Designing a minibinder against a DUF3247 protein

The target was a DUF3247 domain-containing protein from Xanthomonadaceae, possibly one domain of a longer chain. Its site comprised several strands, part of a helix and nearby loops, including the N-terminus. All structures and binding effects described here were predicted by a model, and none is an experimental finding.

Target sequence: MSRNADHVYSAPADIARLEARIASLRDDARVELSLHDGRVLRGVVAALPSLQSFYGPGDVEGLNGVLRLEEPLGGDASRVHDLWLDEIDAIRPLTALELQRPA

Starting minibinder, 74 residues: MSEERIRRLADYLVELLRENRRLKIFIFPERELRLNERALEEIRRRPGSILRDFDYYFERDRESGYYILIIERR

Folding the sequences together gives this model.
């Protein structure tokens, strides 16, 4: 059975915003993600999102997407984050040095 | 309806594959697996199919519950 999303979107303006976020992402890109809940994450895009159909609250069907961000923790250790496209407020590209060193 | 969704997904995947030559992981909910399989078949049927140079398979990601479509260049 499909996993329900916390939010889904169907309005053209919302879809355009999600598409713009997808367009800002590149495979293996180093990025800083600022989330709407105030979290800031840094990592490498390990899986690109695509707009897909999910069921949301009340089993209403709409669009969202999931990306996978791999956060380095030091040495060879890393943490995986699976993030909904609508959680993302801003995306900032990083250099390799920025990702290797604390902000 | 269903056919239009297949075509749009196929077009999107082709654009991604034009810019990416390495392993790509796309996370999809389980109910989208059949739509994705049909989109990949649609791409394969196109003249000069970009998919001729790629292998693909679906993996279930046990932690998230999503399926991951993996497409990689041969």
């Amino acid at each position: 059975m499909s996993r329900n999303a916390d939010h889904v979107y169907s309005a053209p303006a919302d879809i355009a915003r999600l598409e713009a976020r997808i367009a800002s992402l590149r495979d293996d890109a180093r990025v800083e993600l600022s989330l709407h809940d105030g979290r800031v994450l840094r990592g490498v895009v390990a899986a690109l999102p695509s707009l897909q159909s999910f069921y949301g609250p009340g089993d209403v069907e709409g669009l969202n997407g999931v990306l996978r961000l791999e956060e380095p923790l030091g040495g060879d250790a890393s943490r995986v984050h699976d993030l909904w496209l609508d959680e993302i407020d801003a995306i900032r590209p990083l250099t390799a040095l920025e990702l290797q060193r604390p902000a | 309806m269903s056919e239009e969704r297949i075509r749009r997904l196929a077009d999107y995947l082709v654009e991604l594959l034009r810019e990416n030559r390495r392993l790509k992981i796309f996370i999809f909910p389980e109910r989208e697996l059949r739509l994705n399989e049909r989109a990949l078949e649609e791409i394969r049927r196109r003249p000069g199919s970009i998919l001729r140079d790629f292998d693909y398979y679906f993996e279930r990601d046990r932690e998230s519950g999503y399926y991951i479509l993996i497409i990689e260049r041969r």

Initially, binder Tyr12 lay against target Ile22 and Ser50, binder Ile25 paired its backbone with target Leu48, and binder Arg31 formed a salt bridge with target Glu61. Each design edited the incumbent, the best design so far.

Design 1. Pro29→Glu replaced a binder loop residue resting on target Gln52 and Phe54. Predicted recognition of the target was about equal to the incumbent's, so the edit was not kept. Glutamate touched target Arg3 instead, and gains along the binder's first strand may have offset losses in the loop.

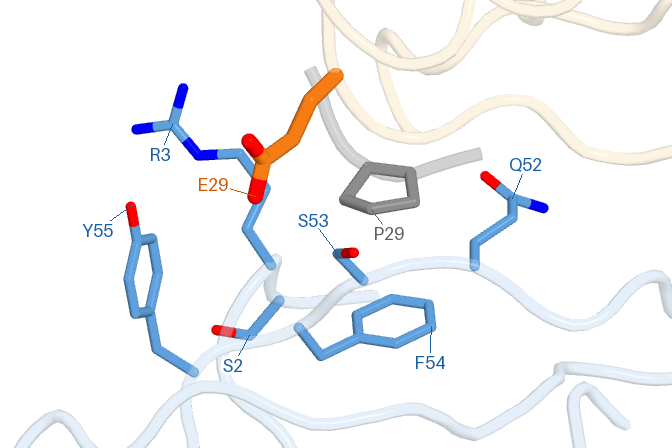
Pro29→Glu near target Arg3, Gln52 and Phe54, with the old side chain gray, the new one orange and target residues blue. The close-ups each come from a single predicted structure, whose polar contacts are dashed; the text follows the consensus of the predictions, so the two can differ.

Design 2. Tyr66→Asp changed a residue in the binder's third strand that packed against target Arg3, Phe54 and Val66. The expected effect on affinity was detrimental. No reliable binding arrangement emerged, probably because a small charged group could not cover this largely nonpolar patch.

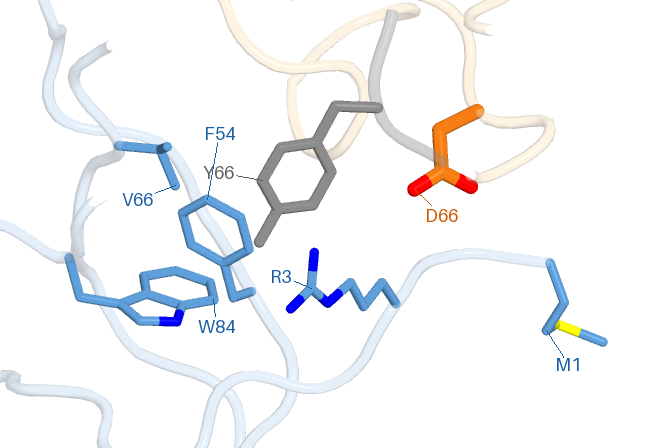
Tyr66→Asp, overlaid on the earlier pose, near target Arg3, Phe54 and Val66.

Design 3. Glu32→Pro altered a binder loop residue touching target Gln52 and Ser53. Once it was introduced, the modelled interaction persisted essentially unaltered, and the incumbent stayed. Proline retained the Gln52 contact, while hydrogen bonds lost elsewhere were perhaps balanced by new first-strand contacts.

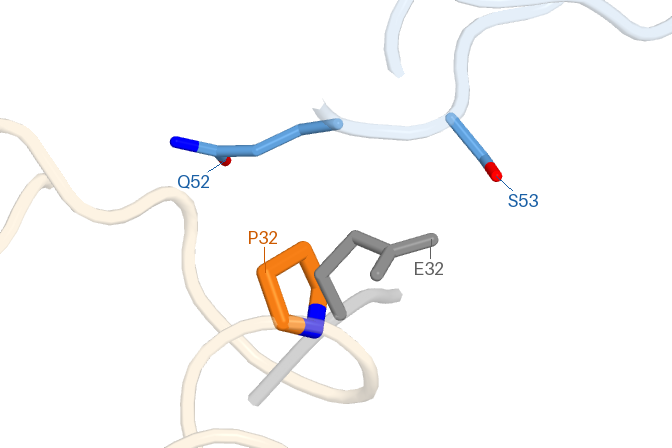
Glu32→Pro beside target Gln52 and Ser53.

Design 4. Asp61→Glu lengthened a residue in the binder's second strand that formed a salt bridge with target Arg68, close to target Asp82. Predicted recognition was poorer than in the incumbent. The complex could not be placed with confidence; the longer acid may have fitted badly between an attracting and a repelling charge.

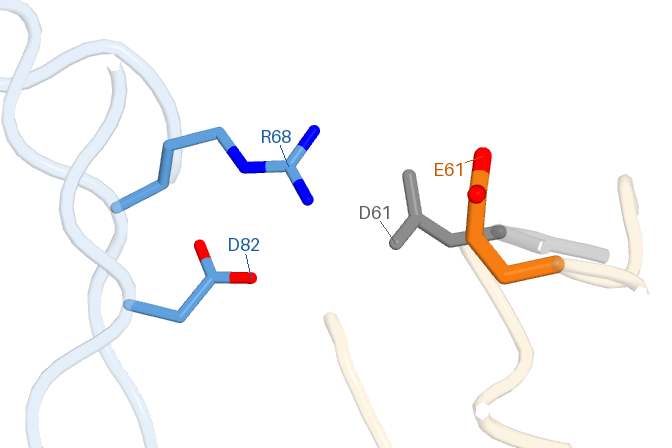
Asp61→Glu, overlaid on the earlier pose, near target Arg68 and Asp82.

Design 5. Leu9→Ala, Leu23→Asn and Tyr66→Thr came together. Binder Leu9 had no steady contact, Leu23 grazed target Asp27, and Tyr66 covered the patch around target Phe54. The computed effect on affinity was detrimental, with no dependable pose. Losing the aromatic ring would fit design 2, but either leucine could also have mattered.

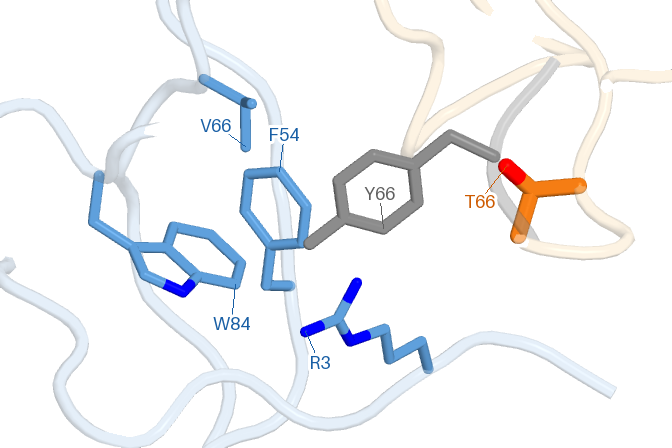
Tyr66→Thr, overlaid on the earlier pose, near target Phe54, Val66 and Trp84.

Design 6. Ile68→Ala trimmed a third-strand binder residue that only brushed target Arg68. The predicted interaction weakened, and its geometry became uncertain. So slight a contact hardly explained this; isoleucine may have supported the binder's own fold.

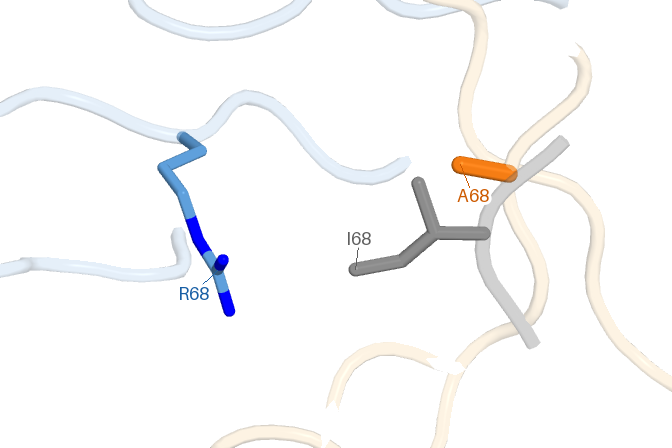
Ile68→Ala near target Arg68.

Design 7. Glu19→Arg reversed the charge of a binder loop residue with no steady target contact. Predicted recognition improved, and this design became the incumbent. The arginine packed against target Arg26 despite their like charges, and binder Asn36 gained a hydrogen bond to target Gln52. These contacts explained the gain only partly.

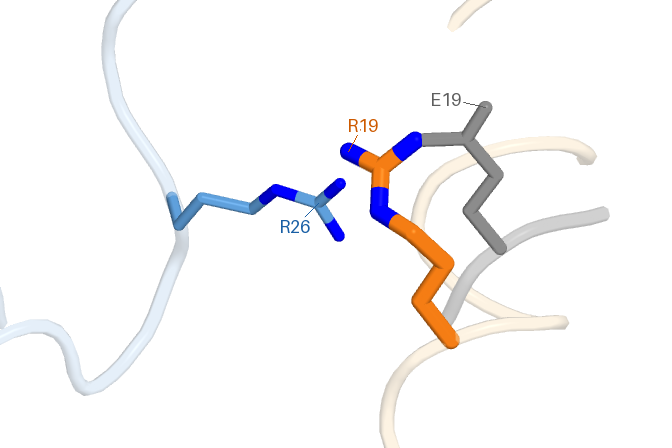
Glu19→Arg beside target Arg26.

Design 8. Arg5→Leu and Leu9→Tyr changed the binder's first helix, and Arg62→Asp a loop. Arg5 had grazed target Gln52 and Ser53, Leu9 had grazed Ser50 and Gln52, and Arg62 had no steady partner. The expected effect on affinity was detrimental. No convincing pose was found, and the edits' contributions could not be separated.

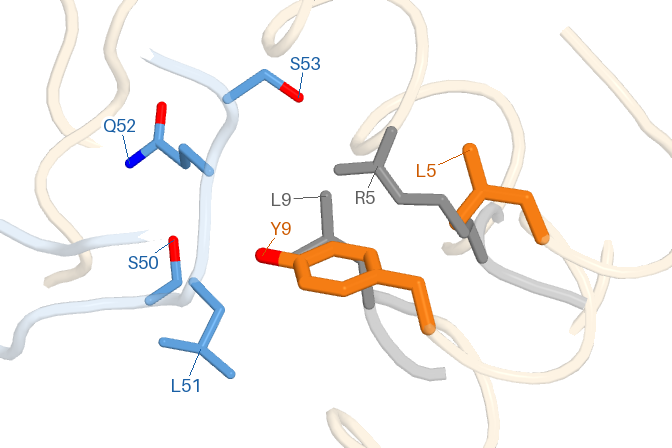
Leu9→Tyr and Arg5→Leu near target Ser50, Gln52 and Ser53.

Design 9. Leu16→Arg, Arg18→Glu and Tyr66→Trp were combined. The first two positions, in the binder's first helix, lacked steady contacts; Tyr66 touched target Phe54 and Trp84 and hydrogen-bonded to the Arg3 backbone. The modelled interaction strengthened greatly, and all three edits were carried forward.

Binder Arg16 now hydrogen-bonded to the backbone of target Ile22 and Leu25, formed a salt bridge with Asp27 and packed on Leu48. Binder Trp66 kept the tyrosine's contacts and added target Ser2, Val66 and Asp82, while Glu18 engaged nothing steadily. Binder Arg8 also paired with target Glu19. Both the arginine's polar reach and the broader ring plausibly helped, though this design could not apportion credit.

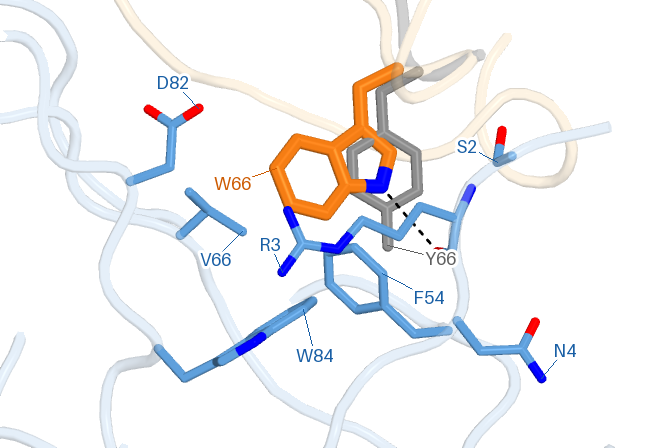
Tyr66→Trp among target Arg3, Phe54, Val66 and Trp84.

Design 10. Glu30→Asn changed a binder loop residue whose backbone hydrogen-bonded to target Ser2. Predicted recognition was far poorer than in the incumbent. Asparagine made no steady contact and the binder shifted, with its Lys24 and Phe26 replacing Ile25 as backbone partners of target Leu48. Glutamate apparently helped to hold the strand in register.

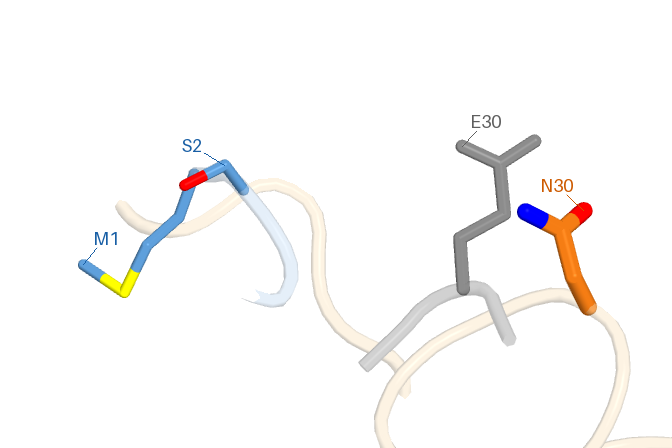
Glu30→Asn near target Met1 and Ser2.

Design 11. Phe26→Leu, Arg31→Glu and Glu32→Gln were made together. Binder Phe26 had packed on target Leu48, Arg31 had engaged Ser53, Phe54, Tyr55 and Glu61, and Glu32 had touched Gln52 and Ser53. The computed effect on affinity was strongly detrimental. The strand pairing slipped, binder Gln32 kept only target Gln52, and binder Glu31 merely grazed target Arg3. Repulsion from target Glu61 was a plausible, but not isolated, cause.

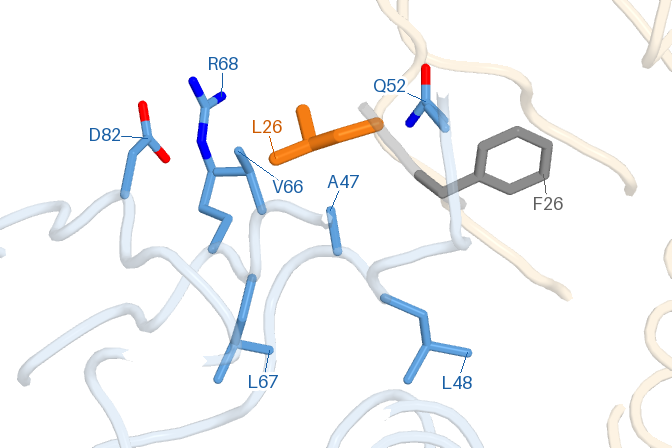
Phe26→Leu near target Leu48, Gln52 and Val66.

Design 12. Arg16→Leu restored the original binder residue, replacing the arginine that engaged target Ile22, Leu25, Asp27 and Leu48. The predicted interaction weakened sharply. Leucine only skimmed target Ile22 and Ser50, and binder Arg8 and Tyr12 lost contacts too. This single reversal supported a major role for Arg16, probably because leucine offered neither charge nor side-chain hydrogen bonds.

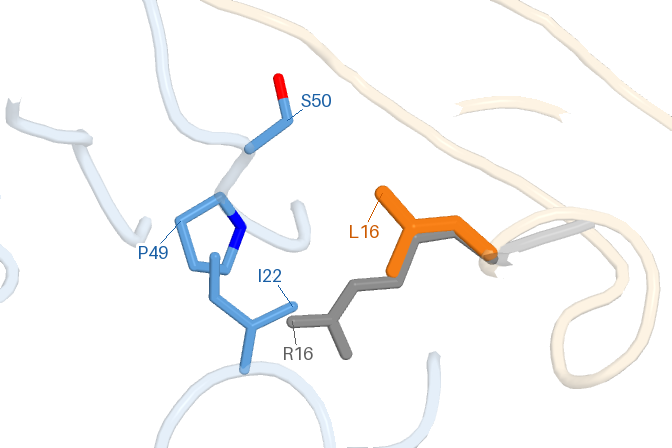
Arg16→Leu, with the old binder overlaid on the new pose, near target Ile22, Pro49 and Ser50.

Design 13. Arg21→Gly removed a binder loop side chain with no steady target contact. Predicted recognition improved, making this the incumbent. Glycine made no steady contact either, although binder Glu30 gained a hydrogen bond to the backbone of target Met1. The contacts offered little explanation; glycine may have eased the loop's turn.

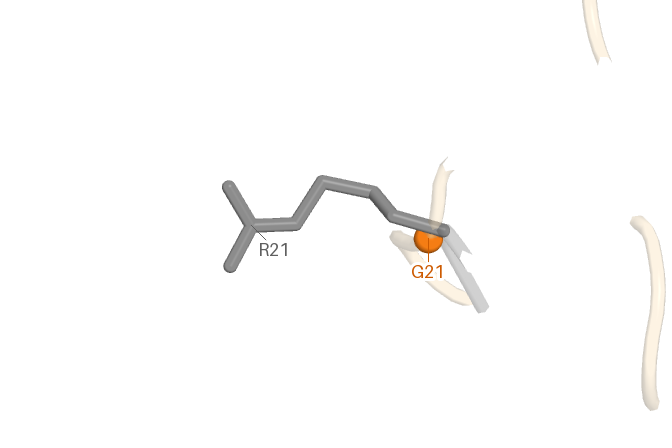
Arg21→Gly, with no target residue close enough to be drawn.

Design 14. Leu9→Ser replaced a first-helix binder residue lightly touching target Ser50 and Gln52. The expected effect on affinity was strongly detrimental. Serine had no steady contact, and binder Arg16 lost target Asp27 and Leu48, despite new polar contacts elsewhere. Leucine probably helped to seat the helix, consistent with the losses in designs that included alanine or tyrosine here.

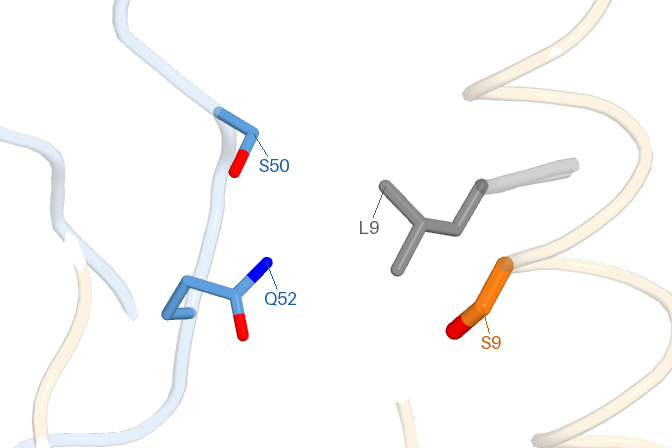
Leu9→Ser near target Ser50 and Gln52.

Design 15. Arg5→Ala shortened a first-helix binder residue grazing target Leu51, Gln52, Ser53 and Leu63. The modelled interaction weakened greatly. Alanine made no steady contact, and binder Glu30 and Arg31 lost contacts, suggesting that the long arginine had steadied their loop.

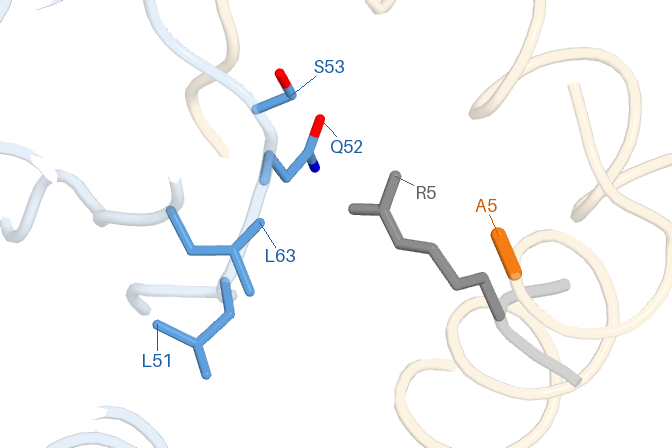
Arg5→Ala near target Leu51, Gln52, Ser53 and Leu63.

Design 16. Phe26→Tyr added a hydroxyl to a first-strand binder residue packed against target Leu48. Predicted recognition was far poorer than in the incumbent. Tyrosine kept that contact and reached target Ser50, but binder Arg16 and Arg19 lost contacts with target Asp27. The hydroxyl may have nudged the binder out of place.

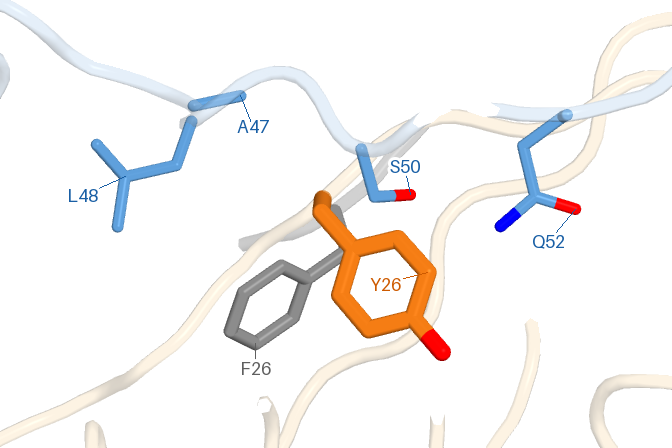
Phe26→Tyr near target Leu48 and Ser50.

Design 17. Glu30→Asp shortened the binder residue hydrogen-bonded to target Met1 and Ser2. The computed effect on affinity was strongly detrimental. Aspartate retained the Met1 bond, but the pose moved and binder Arg16 lost target Asp27 and Leu48. Together with the asparagine result, this suggested that length mattered and charge alone was insufficient.

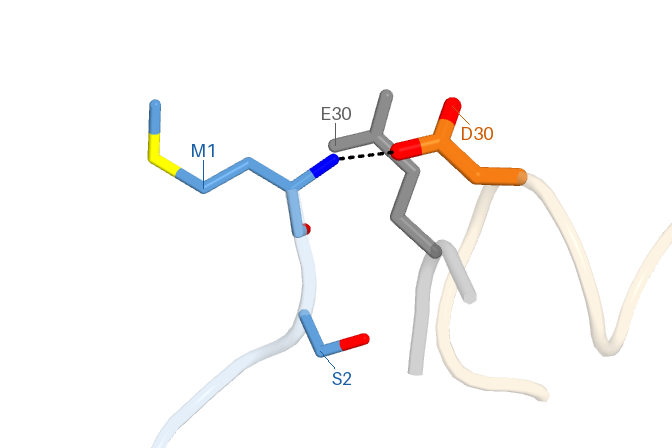
Glu30→Asp near target Met1 and Ser2.

Design 18. Ile25→Tyr, Glu30→Phe and Arg31→Phe introduced aromatic rings. Binder Ile25 had contacted target Ala47 and Leu48, Glu30 the N-terminus, and Arg31 the Ser53 to Tyr55 stretch and Glu61. The predicted interaction weakened sharply, leaving no trustworthy pose. Crowding or lost polar bonds could have been responsible, but no edit was isolated.

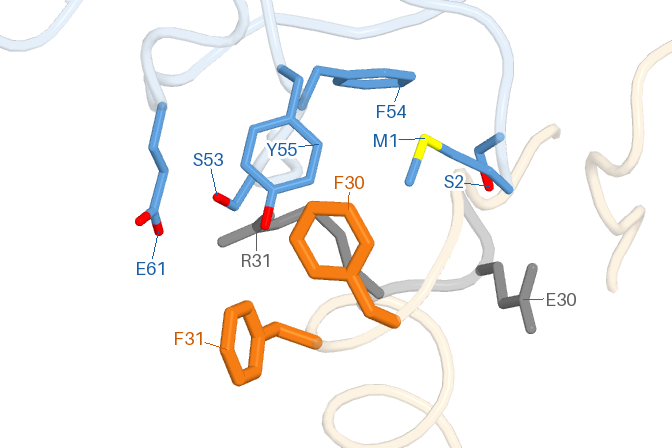
Arg31→Phe and Glu30→Phe, overlaid on the earlier pose, near target Met1, Ser2, Tyr55 and Glu61.

The best overall was design 13, carrying Leu16→Arg, Arg18→Glu, Glu19→Arg, Arg21→Gly and Tyr66→Trp. It was predicted to bind far better than the start, with a confidently modelled interface.

Final sequence: MSEERIRRLADYLVERLERNGRLKIFIFPERELRLNERALEEIRRRPGSILRDFDYYFERDRESGWYILIIERR

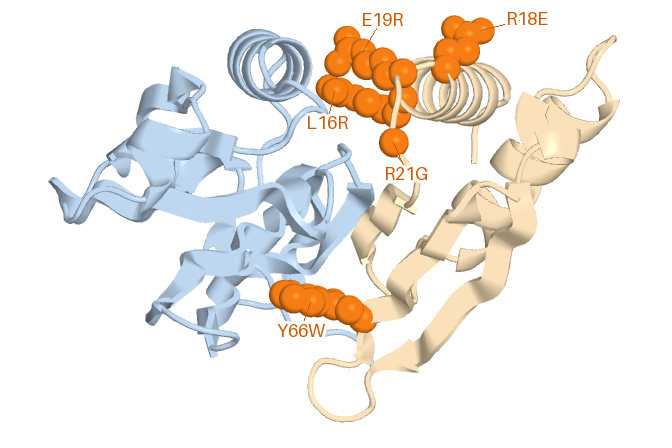
The final complex, with the target pale blue, the binder pale orange and side chains differing from the start as orange spheres.

The predictions favored arginine at binder position 16, reaching the target's backbone and Asp27, with Arg19 also pairing with that aspartate in the final model. They favored a large aromatic at binder position 66, over target Phe54, Val66 and Trp84. The best design also held a hydrophobic Ile25, Phe26 and Ile27 strand along target Ala47 and Leu48, Tyr12 against target Ile22, a full-length glutamate at 30 by the target's N-terminus, and Arg31 facing target Glu61.

Glycine was favored at binder position 21, while 29 and 32 each tolerated a substitution. The predictions argued against small polar residues at 66, shorter side chains at 30, a hydroxyl at 26, a longer acid at 61, and trimming binder Arg5, Leu9 or Ile68, however lightly those three touched the target.